The surface this binder covers is made of short helical stretches and their neighbouring loops, where hydrophobic side chains lie among arginines and other polar residues. It belongs to 2,5-diamino-6-(ribosylamino)-4(3H)-pyrimidinone 5'-phosphate reductase from the TACK group of archaea.

Target sequence: MPKPYVIIVSAASIDGRIASKTGYSRLSCPFDLRRLHEVRASVDAIMVGANTVINDDPSLTPRYVKAIKNPIRVIIDGKLRIPLTAKVITNKEAPTIIVTTEQSDRNKTAQLMNMGVEVWVMGKERVNLRDVLEKLFTEKGVKRVLVEGGGHLNWELIKEEIADEIRLTISPYVFGAGTSFIEGEGYPTTMEGPRLRLKSVNICECGQEVVLDYTIEKG

The binder is a 65-residue minibinder that lays two helices across this surface.

Starting sequence: MEEIFKQMEGAVQEFLDNLEIAKKMAEGKDKEEQAVVLGAVEEHYEALVEDIKKLIKKAKEELAQ

The predicted pose of the binder on its target:
């Protein structure tokens, strides 16, 4: 079944954290923000987990760069926890799809639909990410997806072998604790996880960030 | 309270550091590229405002104890 090309993009501290223990997540210099917005402008959909929406309230639109059309904003929220005041709901610059499960509150589903948000129920207890990606491809013509985290969504995409590429900006900070860039059950050794192939390494023009690009080999 | 003021100063300094980077980014660029840089500056400014709001809220909570 065809699916979009999926690229995970994130900034992390030197110790691999996307957010501190207190939820602080601002790691990028202006060059990295431009790189992110250029990727946003180049894809058909942007996907994030519910925690990223709750913690950061991102617009998930390409700002300040030329885009032919705004990508679809896809929110993975199995329990339908995001607030109705979130920018991805109230800002109408781009279409939004919220993907949830049969365990979510049907009244909140109705409220979201009344606010002009498309809602998909794609799973019983957990969102079936492969089915979501296939539906995006077949029903919305989505060929490229940018994933902007968080760590648990990144883990699920890796575990299900449906992510194709990772771009990671290493920022010159240490958090020592907090949310990992990829966070979940984990692999006990390197032999159980996917193999990654280095695509490129670039030193940011700011002089303090390193941008790593890897492709993910499918088993 | 004094620690909160220090954190506010830190947030301002972080914005200023990023503004300095943005100035270098815009140097010698045309209007279209300068608009991209201004967008990045705007995003850092929004982050500063959010940080200050959270610190003010924290200060108010400490005064209420």
């Amino acid at each position: 079944m065809p699916k979009p090309y999926v690229i995970i993009v994130s900034a992390a501290s030197i110790d691999g954290r996307i957010a501190s223990k207190t939820g602080y997540s601002r790691l990028s210099c202006p060059f990295d923000l431009r790189r992110l917005h250029e990727v946003r402008a180049s894809v058909d959909a942007i996907m994030v987990g519910a925690n990223t929406v709750i913690n950061d309230d991102p617009s998930l639109t390409p700002r300040y760069v030329k885009a032919i059309k705004n990508p679809i904003r896809v929110i993975i929220d199995g329990k339908l926890r995001i607030p109705l005041t979130a920018k991805v709901i109230t800002n109408k610059e781009a279409p939004t799809i919220i993907v949830t499960t049969e365990q979510s509150d049907r009244n909140k589903t109705a409220q979201l639909m009344n606010m002009g948000v498309e809602v998909w129920v794609m799973g019983k207890e957990r969102v079936n990410l492969r089915d979501v990606l296939e539906k995006l491809f077949t029903e919305k013509g989505v060929k490229r997806v940018l994933v902007e985290g968080g760590g648990h969504l990144n883990w699920e995409l890796i575990k299900e072998e449906i992510a194709d590429e990772i771009r990671l900006t290493i920022s010159p900070y240490v958090f020592g604790a907090g949310t990992s860039f990829i966070e979940g059950e984990g692999y006990p050794t390197t032999m159980e996880g996917p193999r990654l192939r280095l695509k490129s390494v670039n030193i940011c023009e700011c002089g303090q960030e390193v941008v790593l690009d890897y492709t993910i080999e499918k088993g | 309270m004094e620690e909160i003021f220090k954190q506010m100063e830190g947030a301002v300094q972080e914005f200023l550091d990023n503004l300095e980077i943005a100035k270098k980014m815009a140097e010698g660029k045309d209007k279209e590229e300068q608009a991209v840089v201004l967008g990045a500056v705007e995003e850092h400014y929004e982050a500063l405002v959010e940080d200050i709001k959270k610190l003010i809220k924290k200060a108010k909570e400490e005064l209420a104890q």

Nothing here is measured: the structures and the effects on binding are all computed. Each candidate carries one swap and is compared with the template, meaning the best design so far.

Binder residue E50, on helix 2, rests against the target's R26. Would you tag E50F as better, worse or a tie?

Prediction: Better, by a wide margin. The phenylalanine lies against target residues N55, D56 and D57. A flat ring can cover even a polar surface, and it probably suits this acidic patch better than a negatively charged glutamate. E50F joins the template.

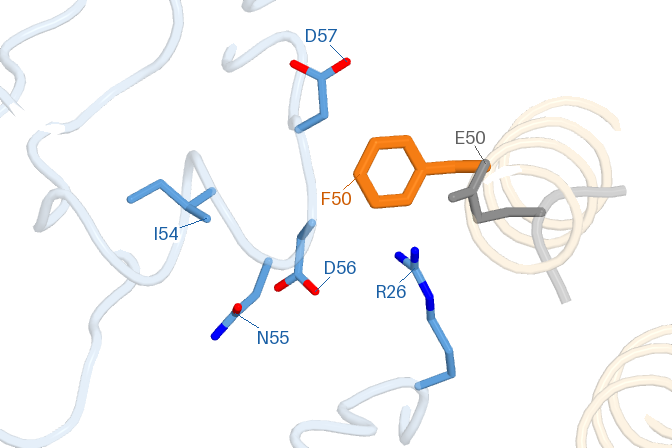
E50F is shown with the old side chain in gray, the new one in orange, and target residues R26, I54, N55, D56 and D57 in blue. Only one of the repeated predictions is pictured each time, with dashes for its possible hydrogen bonds; the description keeps to bonds found in a majority of the models.

On helix 1, the binder's N18 touches the target's P30. Is the N18Y version a better binder than the template?

Prediction: No, it is a much poorer one. The tyrosine variant cannot be placed reliably on the target, so there are no trustworthy contacts to explain the result. N18 stays.

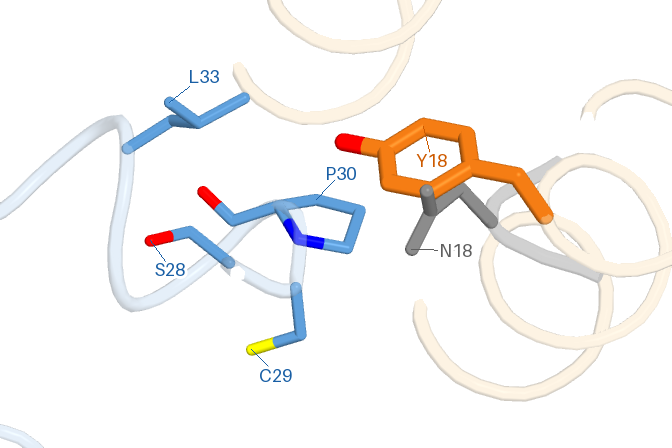
N18Y is shown with target residues S28, C29, P30 and L33.

The binder's F50 covers the target's N55, D56 and D57. What is the verdict on F50Y?

Prediction: Unfavourable, with much weaker binding. Tyrosine hydrogen-bonds to the target backbone at I54 and N55 and still touches N55, but leaves D56 and D57. The binder's E43 also loses a hydrogen bond to target Y64. Accommodating the hydroxyl may pull the ring out of a better position, and the template keeps F50.

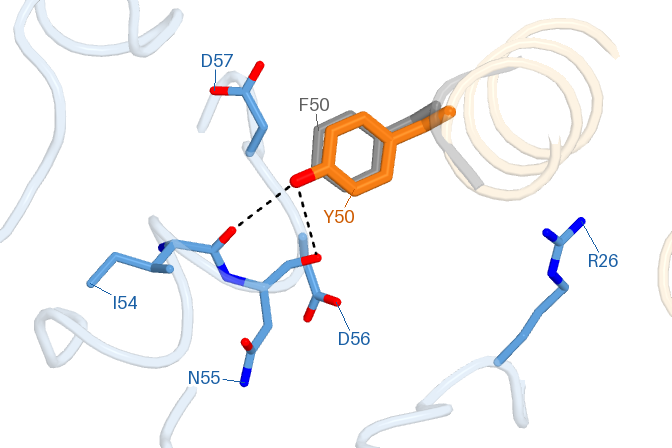
F50Y is shown with target residues R26 and I54 through D57.

The binder's N18 still sits against target P30. What happens to binding in the N18I variant?

Prediction: It likely drops sharply. As with tyrosine, no dependable bound arrangement emerges. Two differently shaped replacements fare badly, which suggests that asparagine's compact, polar side chain matters here, although the contacts do not show why. N18 is retained.

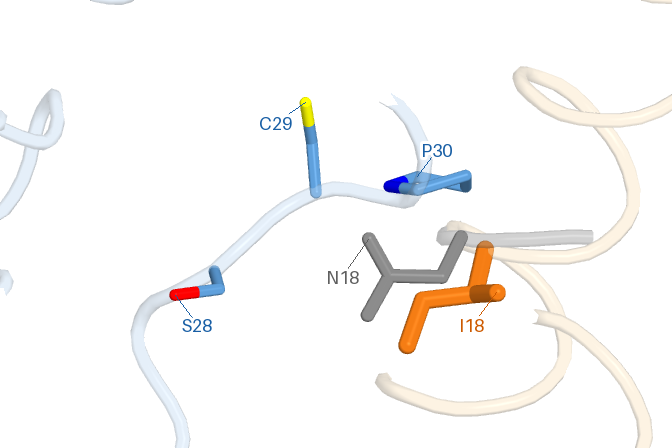
N18I is laid onto the template's pose beside target residues S28, C29 and P30.

A40, on the binder's helix 2, touches the target's P30. Is A40L harmful or helpful?

Prediction: Helpful, apparently, and greatly so. Leucine keeps P30 and also reaches target residues L33, R34 and Y64, probably filling a hollow that alanine leaves open. That seems to outweigh the loss of a salt bridge from binder E42 to target R63 and a hydrogen bond from binder H44 to target S28. A40L is carried forward.

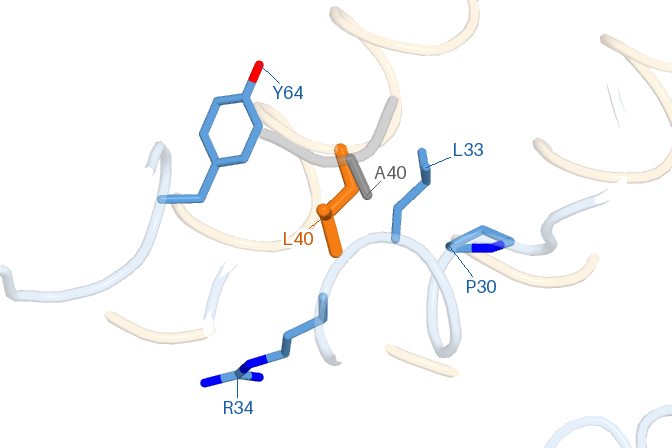
A40L is shown among target residues P30, L33, R34 and Y64.

The binder's L40 now nestles among target residues P30, L33, R34 and Y64. Which tag fits L40F: better, worse or tie?

Prediction: Worse, by a long way. The ring keeps the other neighbours but loses L33. Packing also slips elsewhere, including binder I21 against target C206 and binder V36 against target R34. The hollow seems to fit a branched leucine better than a larger, rigid ring, so L40 stays.

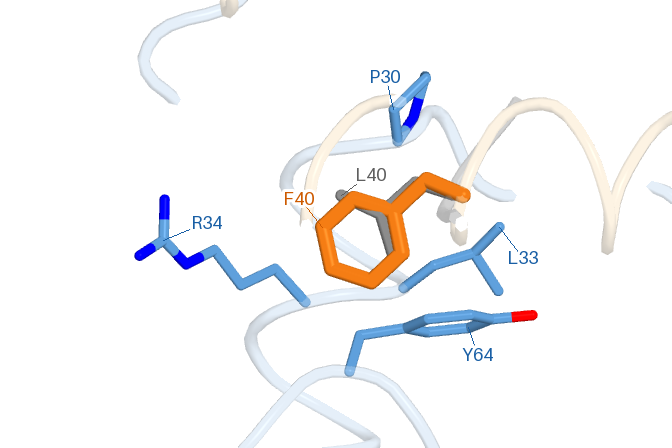
L40F is shown among target residues P30, L33, R34 and Y64.

Next door on helix 2, the binder's G39 hydrogen-bonds through its backbone to target Y64. Does G39P make a better binder than the template?

Prediction: No, it makes a far poorer one. Proline touches Y64, but the hydrogen bond is gone, as is the salt bridge from binder E33 to target R34. Proline lacks the backbone amide hydrogen that a helix relies on, so it probably distorts helix 2. The template keeps G39.

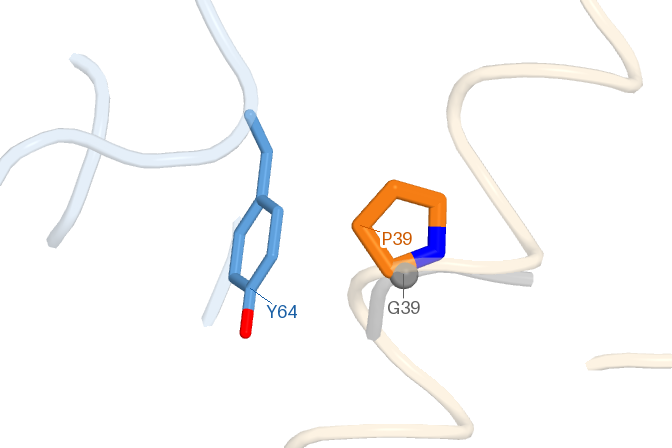
G39P is shown beside target residue Y64.

On helix 1, the binder's E14 only grazes target residues Y24, R26 and Y173. What is the verdict on E14F?

Prediction: Favourable, as binding improves. Phenylalanine settles against the target's R26, L27 and Y173, and binder H44 regains its hydrogen bond to the backbone of target S28. Leucine, tyrosine and the long side chain of arginine all make good neighbours for a ring, which plausibly explains the gain. E14F enters the template.

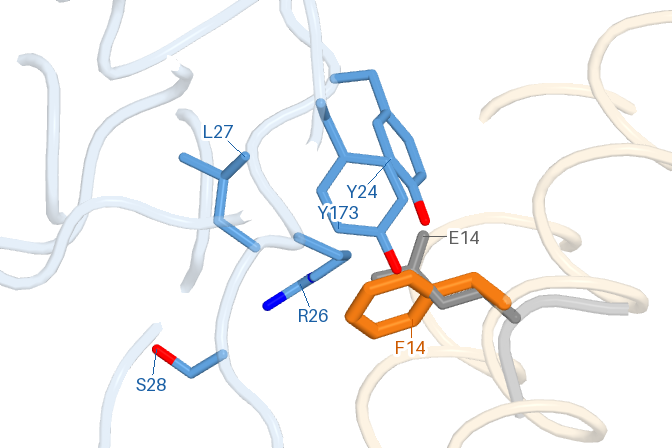
E14F is shown with target residues Y24, R26, L27, S28 and Y173.

A47, on the binder's helix 2, lies against target R26. What happens to binding with A47S?

Prediction: It likely stays put. Serine keeps the contact and adds a hydrogen bond to R26. That bond may merely replace the ones both groups would otherwise make with water. A47 remains.

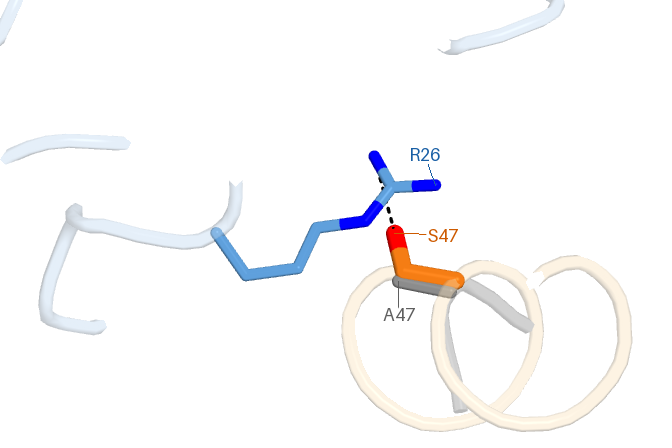
A47S is shown beside target residue R26.

The binder's H44, on helix 2, hydrogen-bonds to the target backbone at S28 and touches C29, P30 and L33. Is H44R harmful or helpful?

Prediction: Harmful, apparently. Arginine keeps the S28 bond and the L33 contact but gives up C29 and P30. Although some contacts appear elsewhere, binder F14 parts from target Y173. The long, charged side chain may be awkward to house here, nudging the rest of the interface. H44 stays.

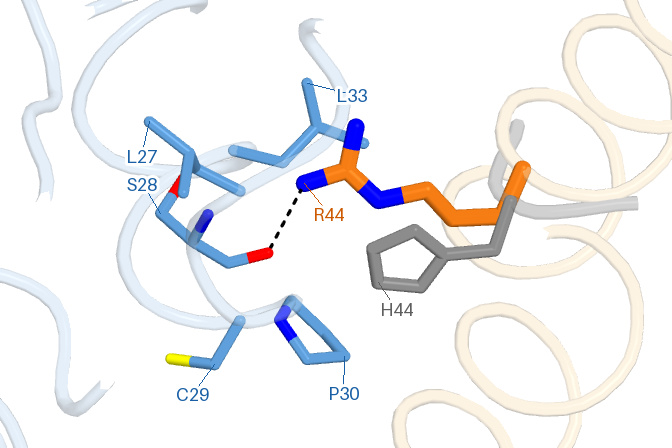
H44R is shown with target residues L27, S28, C29, P30 and L33.

A22, on the binder's helix 1, just brushes target P30. How would you tag A22Q: better, worse or tie?

Prediction: Worse, and markedly so. Glutamine makes fuller contact with P30, but binder residues Q7, F14 and I21 lose their respective contacts with target T22, Y173 and C206. The longer side chain probably acts as a wedge under helix 1. The template keeps A22.

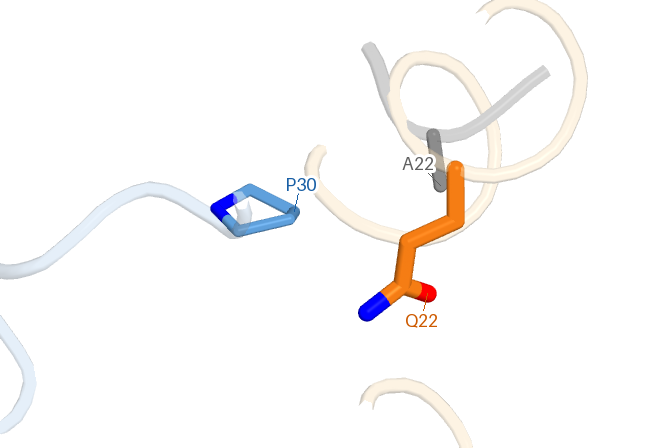
A22Q is shown beside target residue P30.

The binder's G39 still has its backbone hydrogen bond to target Y64. Is the G39E version a better binder than the template?

Prediction: No, they are on par. Glutamate trades the hydrogen bond for packing against Y64. There seems to be room for a side chain, which supports the idea that proline's trouble lies in its backbone. With nothing gained, G39 stays.

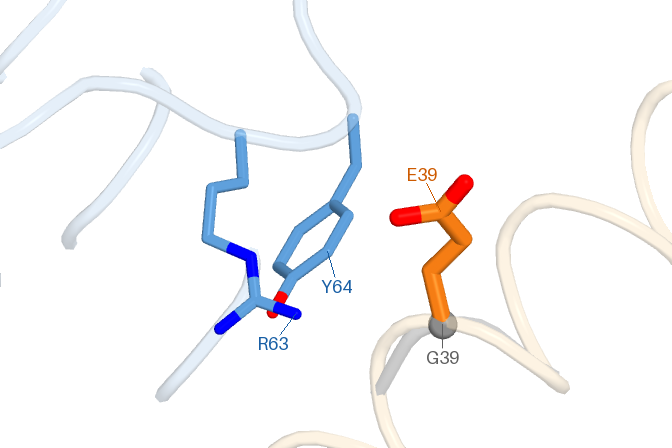
G39E is shown with target residues R63 and Y64.

The binder's H44 remains bonded to the backbone of target S28 and in contact with C29, P30 and L33. What is the verdict on H44S?

Prediction: Neutral, with binding about unchanged. Serine only skims L33, while binder N18 picks up a hydrogen bond to the S28 backbone and may compensate. If histidine's contacts can be spared, arginine's penalty more likely comes from its bulk or charge. H44 is kept.

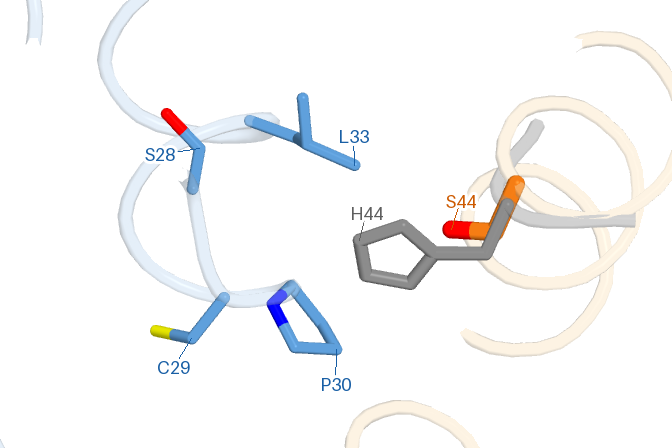
H44S is shown with target residues S28, C29, P30 and L33.

The binder's A22 has only its glancing contact with target P30. What happens to binding in the A22F variant?

Prediction: It likely falls steeply. The ring presses on P30, and new contacts include a salt bridge from binder E32 to target K66. However, binder Q7 and I21 again leave target T22 and C206, and binder L40 loses P30. As with glutamine, extra bulk appears to unseat the binder, so A22 remains.

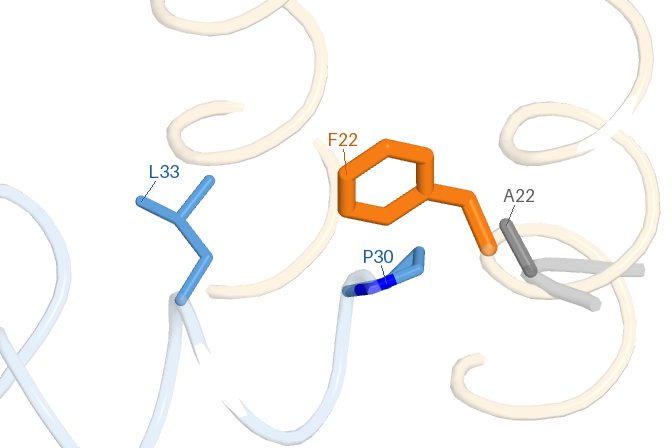
A22F is shown with target residues P30 and L33.

The binder's A47 still rests against target R26. Is A47D harmful or helpful?

Prediction: Neither, apparently. Aspartate keeps the contact and forms a salt bridge with R26. The binder's D51 already pairs with that arginine, so another negative charge may add little once the cost of shedding water is paid. The template keeps A47.

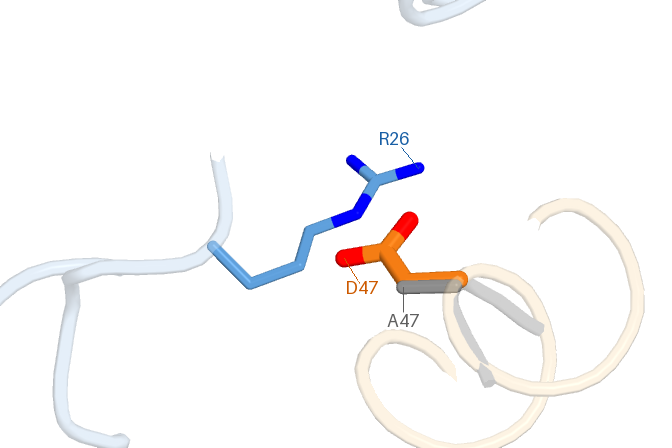
A47D is shown beside target residue R26.

The best design of the series combines E14F+A40L+E50F. It is predicted to bind far better than the starting design, and its interface is modelled with confidence.

Final sequence: MEEIFKQMEGAVQFFLDNLEIAKKMAEGKDKEEQAVVLGLVEEHYEALVFDIKKLIKKAKEELAQ

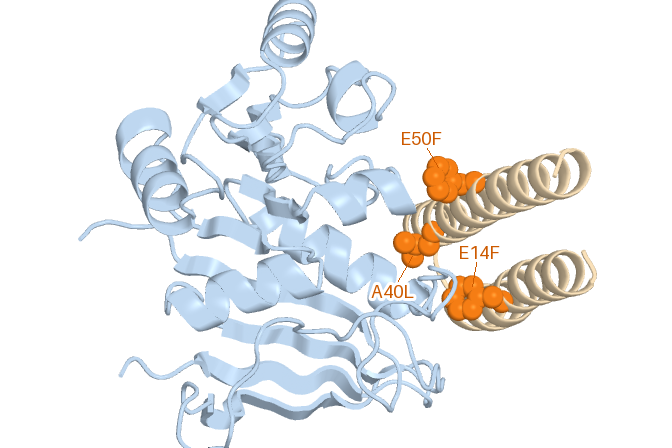
The whole final complex is shown with the target in pale blue, the binder in pale orange and the side chains of E14F+A40L+E50F as orange spheres.

Against this target, the predictions favour well-fitted hydrophobic side chains at three binder positions. Position 40 does best with leucine among the target's P30, L33, R34 and Y64, and position 50 with phenylalanine over its N55, D56 and D57. Phenylalanine at 14 adds a smaller gain against its R26, L27 and Y173. Around these, binder I21 and M25 cover target P30 and F31, while salt bridges link binder E33 to target R34, E43 and E46 to R63, and D51 to R26, though no candidate tests those residues.

The predictions also favour keeping the binder's asparagine at 18 and a small alanine at 22, both close to target P30. They tolerate glutamate at 39, serine at 44, and serine or aspartate at 47, where an added hydrogen bond or salt bridge brings no clear benefit. What they advise against is tyrosine or isoleucine at 18, bulk at 22, proline at 39, phenylalanine at 40, arginine at 44 and a hydroxyl on the ring at 50.